Mutating a minibinder against a peptidyl-prolyl cis-trans isomerase

The target is a peptidyl-prolyl cis-trans isomerase from unclassified Prolixibacteraceae, possibly a single domain of the protein.

Target sequence: MLKSISYTAVLSMLLITSCLTDETDTRTYEQEMIELDVLIQSIIAEGTVVDTTDLGVYYIIEEEGEGDFAQVGDTISIEYAGYLTDGNIFDISSDYYEDGIWEFVYGEQSLITGFDDALSLMRVNREAEFIIPSTLAYGAYGYGSIGSYQTSIFVIKMHDLKPVQDQ

Starting binder, 82 residues: MPSRRQRELAARHESIILAAFEGAPSEEISREAAKLTDDELYMLRFFGRQAAKQIGTEEAGRAFARLRRLIDEQLERNKAAR

In silico complex, binder last:
């Protein structure tokens, strides 16, 4: 007899990931921190190395890449997607660029603190996942479809880096 | 409000996760995973983890462990092709 996962259980997961809920209006920082700790511990339990920046961004290096790390003033080219722990994708670079690659001067864009911090850990061909607590992202207020105290996750791949000295 | 591309990616992720949790053959899952970029595979692994956690059964945990392995194998194939 084949064992199967209940369709109802999977559908329940989809309902949670697809809804705008009033629960985000009552969410607290403490709720986020508990959920974030559970998430990080589950990733570690799978055997994944998770590191943390001095500011408190968690990151997982998937591809090491090579060369110098990005510095303010460098022209960098990245591909990225941003999503929440409930499965909501809120930003994806392929929405804005035909090849999905965003080229800009690091330090000249107004970015959430955690994303800016993450970019300092990028170098050409590096691929990494960043788990960013709301205090370094959209905070208590949220933004657009992002509710209060939502942990943001970004996957970033750096395609190119042109040092400021060579420009 | 999610873009068309965001909705289409989410639907593709959902379809693969559902298939894996319903016991679809590993070859079918691998074939679908091969259509995704590395970033989309990282996201698939994350969402599969969250789905298994939400379901909360040992069966869902085993289904995710298989899905994770197949995703990681595809990521390794992509790395080797570079």
């Amino acid at each position: 007899m084949l064992k199967s996962i209940s369709y109802t259980a999977v559908l329940s997961m989809l309902l949670i990931t697809s809804c705008l809920t009033d629960e985000t209006d009552t969410r607290t920082y403490e709720q986020e921190m508990i959920e974030l700790d559970v998430l990080i511990q589950s990733i570690i339990a799978e055997g994944t190395v998770v590191d943390t920046t001095d500011l408190g961004v968690y990151y997982i290096i998937e591809e090491e890449g090579e060369g110098d790390f990005a510095q303010v003033g460098d022209t960098i080219s990245i591909e990225y997607a941003g999503y929440l722990t409930d499965g909501n994708i809120f930003d994806i670079s392929s929405d804005y660029y035909e090849d999905g690659i965003w080229e800009f001067v690091y330090g000249e864009q107004s970015l959430i603190t955690g994303f800016d911090d993450a970019l300092s850990l990028m170098r050409v061909n590096r691929e990494a996942e960043f788990i960013i607590p709301s205090t370094l992202a959209y905070g208590a207020y949220g933004y657009g479809s992002i509710g209060s105290y939502q942990t943001s996750i970004f996957v970033i791949k750096m395609h190119d880096l042109k040092p400021v000295q060579d420009q | 409000m999610p873009s068309r591309r965001q909705r289409e990616l989410a639907a593709r992720h959902e379809s693969i996760i559902l298939a894996a949790f319903e016991g679809a053959p590993s070859e079918e899952i691998s074939r679908e995973a091969a259509k995704l970029t590395d970033d989309e595979l990282y996201m698939l692994r994350f969402f599969g983890r969250q789905a298994a956690k939400q379901i909360g059964t040992e069966e869902a945990g085993r289904a995710f462990a298989r899905l994770r392995r197949l995703i990681d194998e595809q990521l390794e194939r992509n790395k080797a092709a570079r």

All the structures and binding outcomes described here came from computational prediction, and none was measured.

The first mutant combined Q6K and Y42R. In the binder's first helix, Gln6 rested against the target's Ile89 and hydrogen-bonded to its Asp95. In the third helix, Tyr42 lay across target residues Glu62, Glu127, Glu129 and Val155, with a hydrogen bond to Glu127. Computed binding went down sharply, and the starting design stayed. Lys6 made a salt bridge to Asp95, while Arg42 paired with Glu62 and Glu127 but left Val155. Complementary charges were evidently not enough, though either mutation could have caused the drop.

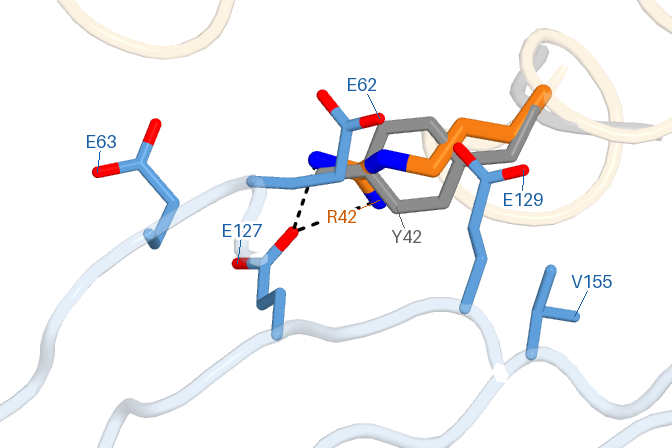
Y42R, with the old side chain in gray, the new one in orange and target residues Glu62, Glu127, Glu129 and Val155 in blue. Each close-up shows one of several predicted models, with close polar atoms joined by dashes; some don't hold up in repeat predictions, and the text doesn't count them.

Next came K53L, in the third helix, where the lysine only grazed the target's Val38. This mutant ranked better and became the best design so far. Leu53 settled against Val38 and Ser42 of the target. A charged side chain is an awkward neighbor for a valine, so the gain may owe as much to removing the lysine as to adding the leucine.

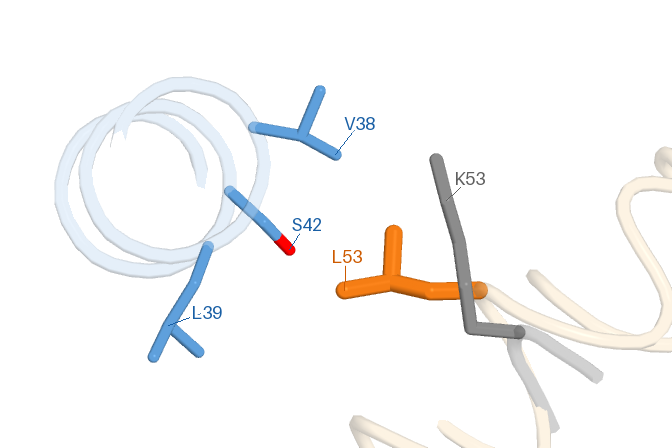
K53L beside target residues Val38, Leu39 and Ser42.

Y42R was then tried alone, replacing the tyrosine that spanned the target's Val155 and nearby glutamates. The result was expected to be a much weaker binder and was dropped. Arg42 again formed salt bridges to Glu62 and Glu127 and lost Val155. In this background, at least, exposed ion pairs seem to have been a poor trade for a ring that both covered surface and made a hydrogen bond.

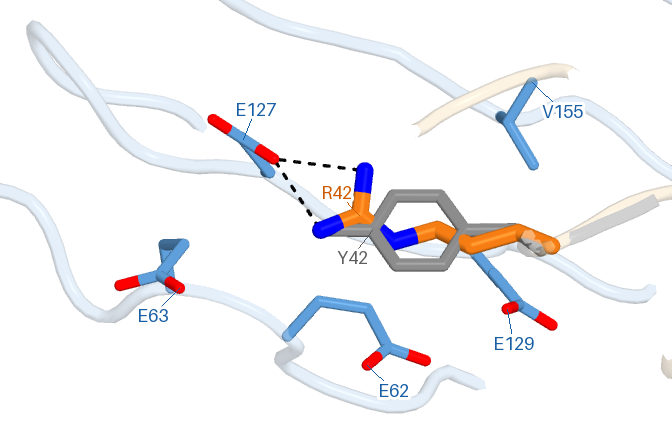
Y42R among target residues Glu62, Glu127, Glu129 and Val155.

Another mutant paired Q6K with D39I. Gln6 touched the target's Ile89, Ile92 and Asp95, while Asp39, in the third helix, sat against the target's Val155 and close to its like-charged Glu79 and Glu127. Computed binding went up, and both mutations joined Leu53 in the best design so far. Lys6 gained a salt bridge to Asp95, a hydrogen bond to the Phe90 backbone and contact with Asp91. Ile39 nestled against Glu79 and Val155. An added ion pair and relief from repulsion are both plausible causes, and their shares cannot be separated.

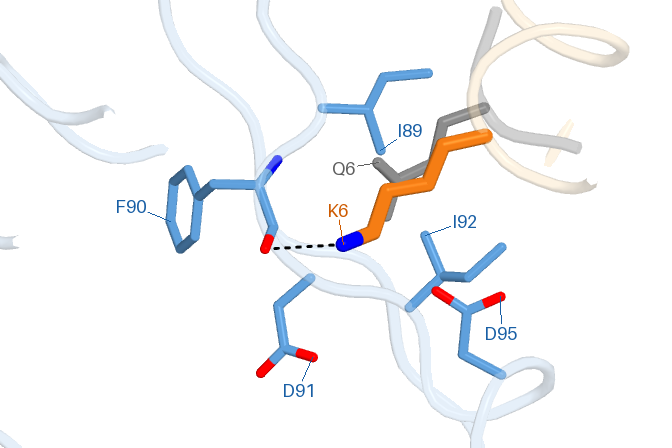
Q6K with target residues Ile89, Phe90, Asp91, Ile92 and Asp95.

Q54A shortened a third-helix glutamine that brushed the target's Ser12 and Met13. The ranking hardly moved, so the glutamine stayed. Ala54 made only glancing contact with the target's Leu14, suggesting that there had been little to lose.

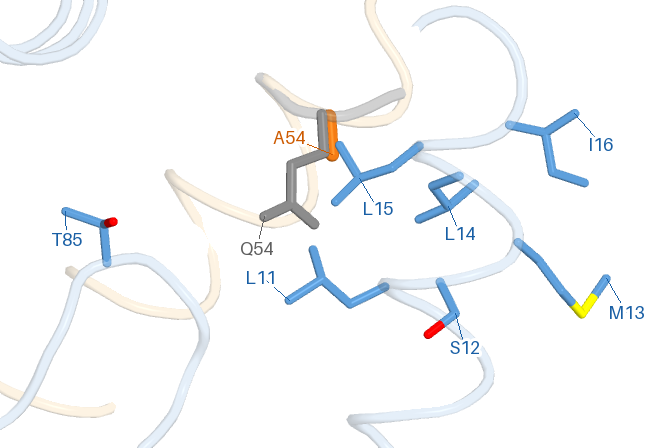
Q54A near target residues Ser12, Met13 and Leu14.

I39R and F46L were made together in the third helix. Ile39 contacted the target's Glu79 and Val155, and Phe46 sat among its Leu39, Tyr83, Thr85 and Ile153. The pair was computed to be unfavorable and was set aside. Arg39 formed salt bridges with Glu79 and Glu127 but also approached the target's positive Lys157, while Leu46 no longer reached Thr85. Repulsion, a less well filled hydrophobic patch, or both could account for the loss.

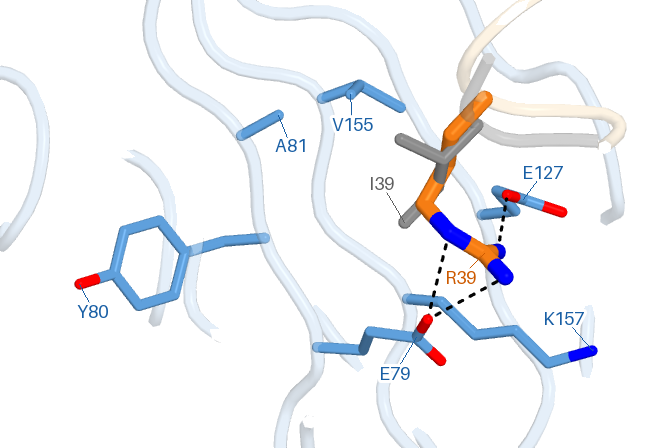
I39R with target residues Glu79, Glu127, Val155 and Lys157.

The following mutant carried A10Q and I55F. Ala10, in the first helix, was just in reach of the target's Ile89, and Ile55, in the third, leaned on its Ala9. Computed binding held level, and neither mutation was kept. Gln10 made only faint contacts, while Phe55 lay against the target's Tyr7 and Val10. Extra bulk against this early target helix apparently bought little.

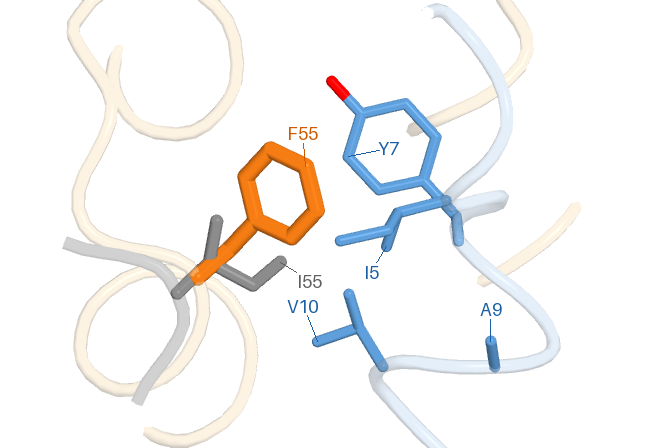
I55F beside target residues Tyr7, Ala9 and Val10.

L18N and R49K changed a first-helix leucine touching the target's Tyr7 and Val10, and a third-helix arginine that lay against its Ile43 and paired with its Glu46. The mutant ranked about the same and was not adopted. Asn18 largely lost the leucine's packing, while Lys49 preserved the salt bridge, which may be what matters there. The binder's Tyr42 also slipped away from the target's Glu129 and Val155 without evident cost.

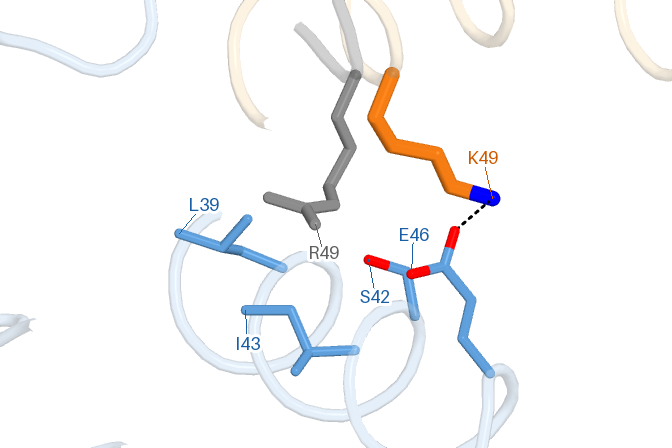
R49K with target residues Leu39, Ser42, Ile43 and Glu46.

Then came I39K with E59I. Ile39 rested on the target's Glu79 and Val155, whereas Glu59, in the fourth helix, scarcely met its Ile5. This combination was expected to hurt binding badly and was discarded. Lys39 paired with Glu79 and touched Ala81 and Val155, and Ile59 only skimmed the target's Tyr7. These contacts do not explain so large a fall. Positive charge at position 39 is a suspect, since the Arg39 mutant also ranked worse, but neither substitution was tested alone.

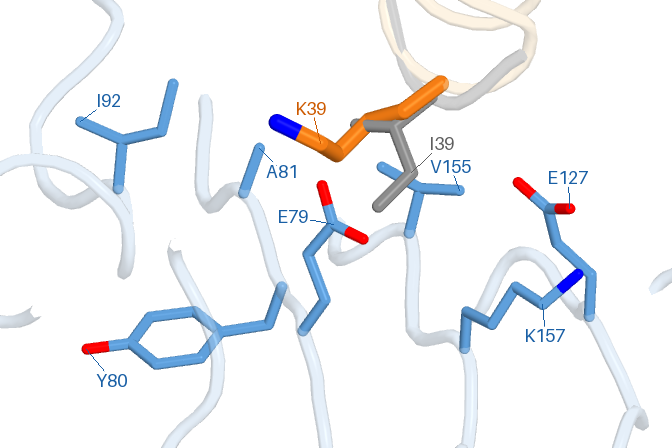
I39K among target residues Glu79, Ala81, Val155 and Lys157.

E22K reversed a charge in the first helix, where Glu22 lightly touched the target's Lys3, Ser6 and Tyr7. It was computed to be neutral and was left out. Lys22 found no lasting partner, as would fit a position outside the main interface.

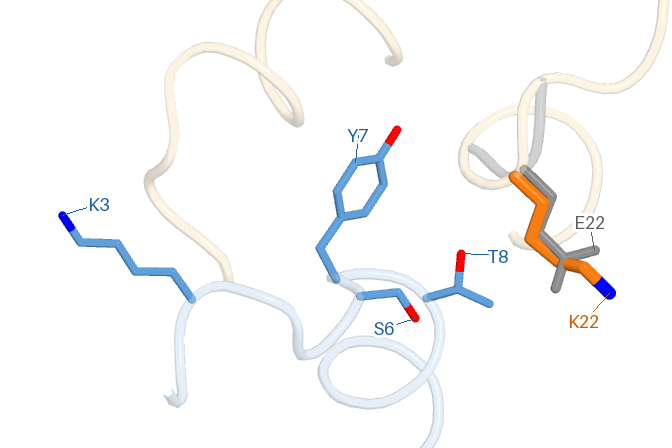
E22K near target residues Lys3, Ser6 and Tyr7.

L53A and Q54Y altered neighbors: Leu53 lay against the target's Ser42, and Gln54 grazed its Ser12 and Met13. Computed binding stayed about where it was, so the best design so far stood. Ala53 lost touch with the target, while Tyr54 reached its Val10. The tyrosine may have compensated, or the earlier gain at position 53 may have come mainly from losing the lysine.

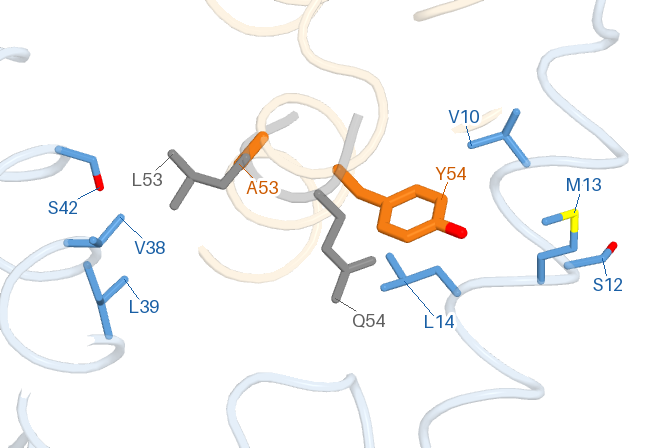
Q54Y and L53A with target residues Val10, Ser12, Met13, Val38 and Ser42.

R5Q was combined with L53H. Arg5, in the first helix, hydrogen-bonded to the backbone of the target's Ser94 and paired with its Asp95, while Leu53 contacted its Ser42. The mutant ranked no better or worse and was not retained. Gln5 gave up the salt bridge but kept the backbone bond and added one to the Ser94 side chain, perhaps an even exchange. His53 made no persistent contact, another sign that leucine itself was not essential.

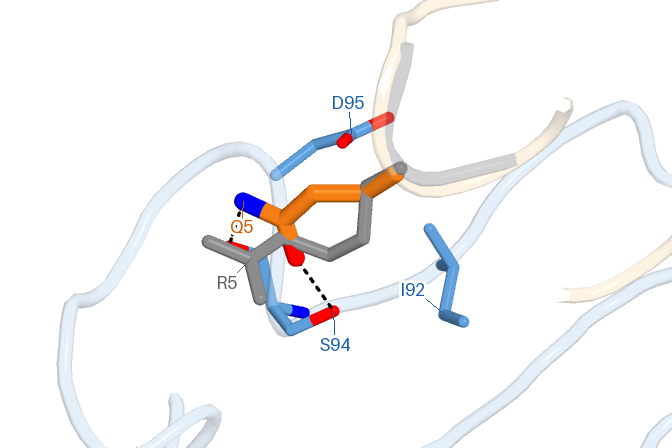
R5Q with target residues Ile92, Ser94 and Asp95.

In the fourth helix, E59D and R68K replaced a glutamate barely reaching the target's Ile5 and an arginine salt-bridged to its Glu46. The pair was expected neither to help nor to hurt, and was passed over. Asp59 had no regular partner, and Lys68 stayed against Glu46 without the salt bridge, which therefore seems dispensable.

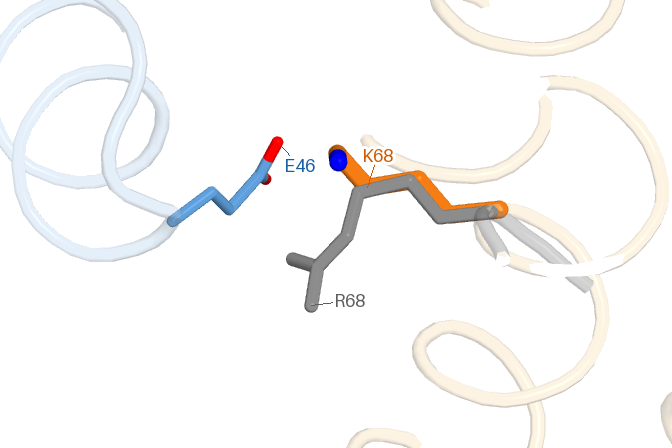
R68K beside the target's Glu46.

I55V trimmed the isoleucine resting on the target's Ala9. Computed binding was essentially unchanged, and Ile55 remained. Val55 only brushed the target's Ala9 and Val10. With both larger and smaller side chains tolerated, this position probably contributed little.

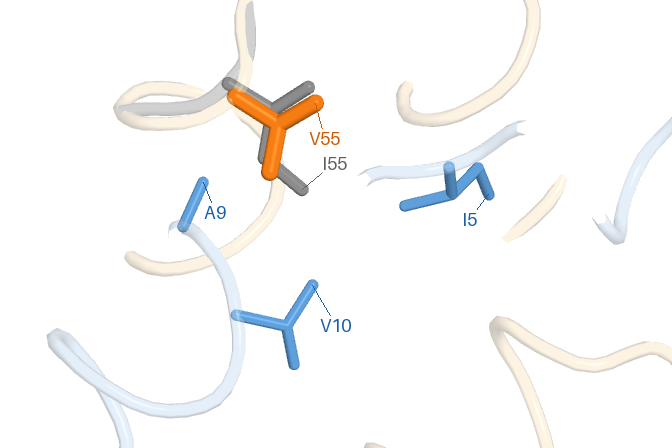
I55V near target residues Ile5, Ala9 and Val10.

E22D and G23D came next. Glu22 skimmed the target's Lys3, Ser6 and Tyr7, and Gly23, in the following loop, had no settled contact. The mutant ranked level with the best design so far and did not replace it. Asp22 just reached Lys3 and Asp23 found no partner, so both were probably too peripheral to matter.

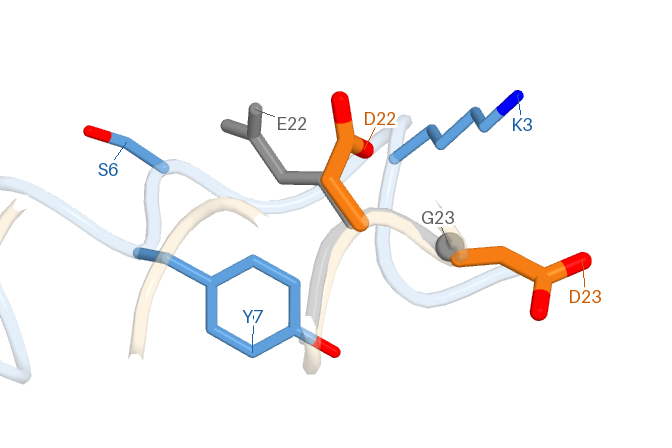
E22D and G23D near target residues Lys3, Ser6 and Tyr7.

I17V and K79Y changed a first-helix isoleucine with no consistent target contact and a fourth-helix lysine paired with the target's Glu63. The computed effect was negligible, and neither went forward. Val17 touched the target's Leu11, and Tyr79 lay against Glu63 without the ion pair. That bridge may have been worth little, or the new packing may have offset its loss.

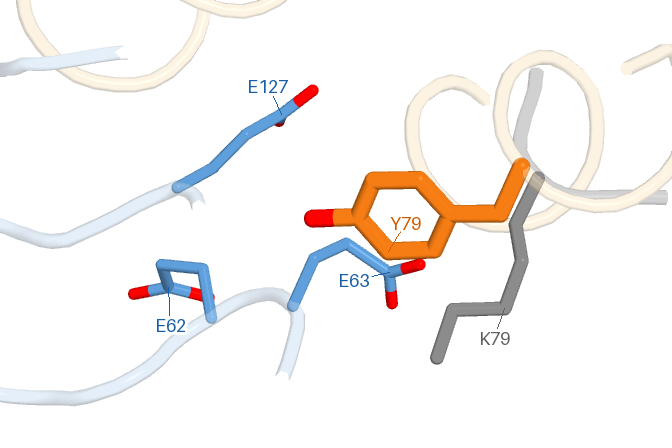
K79Y with target residues Glu62, Glu63 and Glu127.

L18A and R68E replaced the leucine against the target's Tyr7 and Val10 and the arginine paired with its Glu46. Computed binding showed no real change, and the mutant was not kept. Ala18 lost contact, and Glu68 put a like charge near Glu46. Tolerance of both suggests that neither position was an anchor.

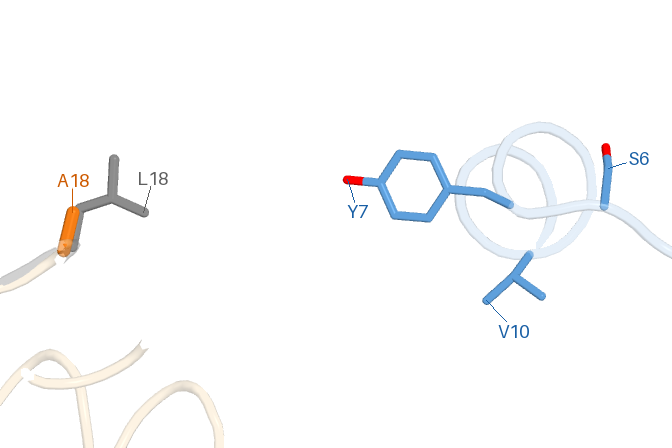
L18A beside target residues Ser6, Tyr7 and Val10.

Y42R was also combined with Q54I. Tyr42 covered the target's Glu62, Glu127, Glu129 and Val155, while Gln54 grazed its Ser12 and Met13. This mutant ranked on a par with the best design so far, which was retained. Arg42 paired with Glu62 and Glu127 and this time stayed against Val155, and Ile54 met the target's Leu14. Those contacts, or the presence of Lys6 and Ile39, may have cushioned a mutation that had earlier been costly. Val155 is unlikely to be the whole story, since Tyr42 had once lost it without penalty.

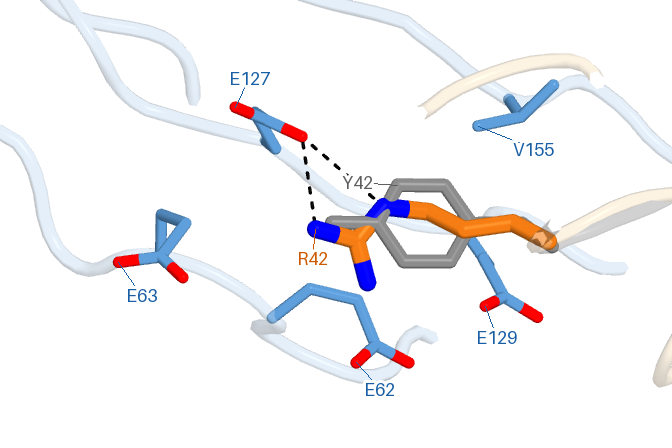
Y42R with target residues Glu62, Glu127, Glu129 and Val155.

The best design overall carried Q6K, D39I and K53L. It ranked far better than the start, and its interface was predicted with confidence.

Final sequence: MPSRRKRELAARHESIILAAFEGAPSEEISREAAKLTDIELYMLRFFGRQAALQIGTEEAGRAFARLRRLIDEQLERNKAAR

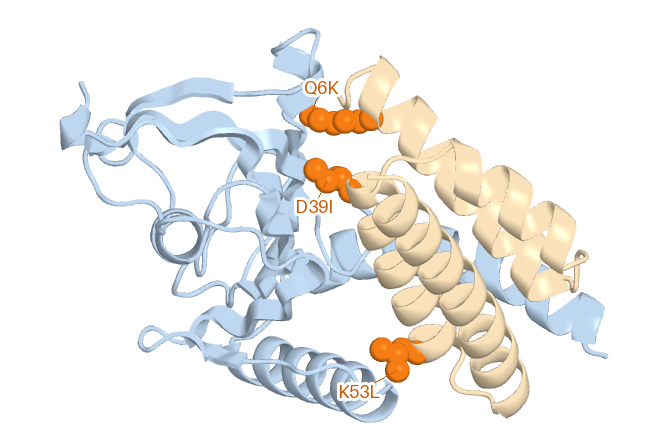
The final complex, with the target in pale blue, the binder in pale orange and the side chains that differ from the start as orange spheres.

The predictions favor a binder whose third helix lays hydrophobic side chains across the target's strands and loops. In the modelled complex, the binder's Met43, Phe46 and Phe47 surrounded the target's Tyr83 and between them reached its Ala81, Thr85, Ile89 and Ile153, although none was mutated alone. Beside them, the predictions favor an uncharged residue such as isoleucine at binder position 39, tyrosine as the safer choice at 42, and something other than lysine at 53.

Positive charge appeared to suit the acidic surroundings of that core. The binder's Arg5 and Lys6 met the target's Asp95, its Arg45 met Glu62 and Glu129, and either arginine or lysine at binder position 49 met Glu46. Binder positions 18, 22, 54, 55 and 68 tolerated varied side chains. What the predictions suggest avoiding is a charge of either sign at position 39, and giving up a well-seated aromatic ring simply to gain salt bridges.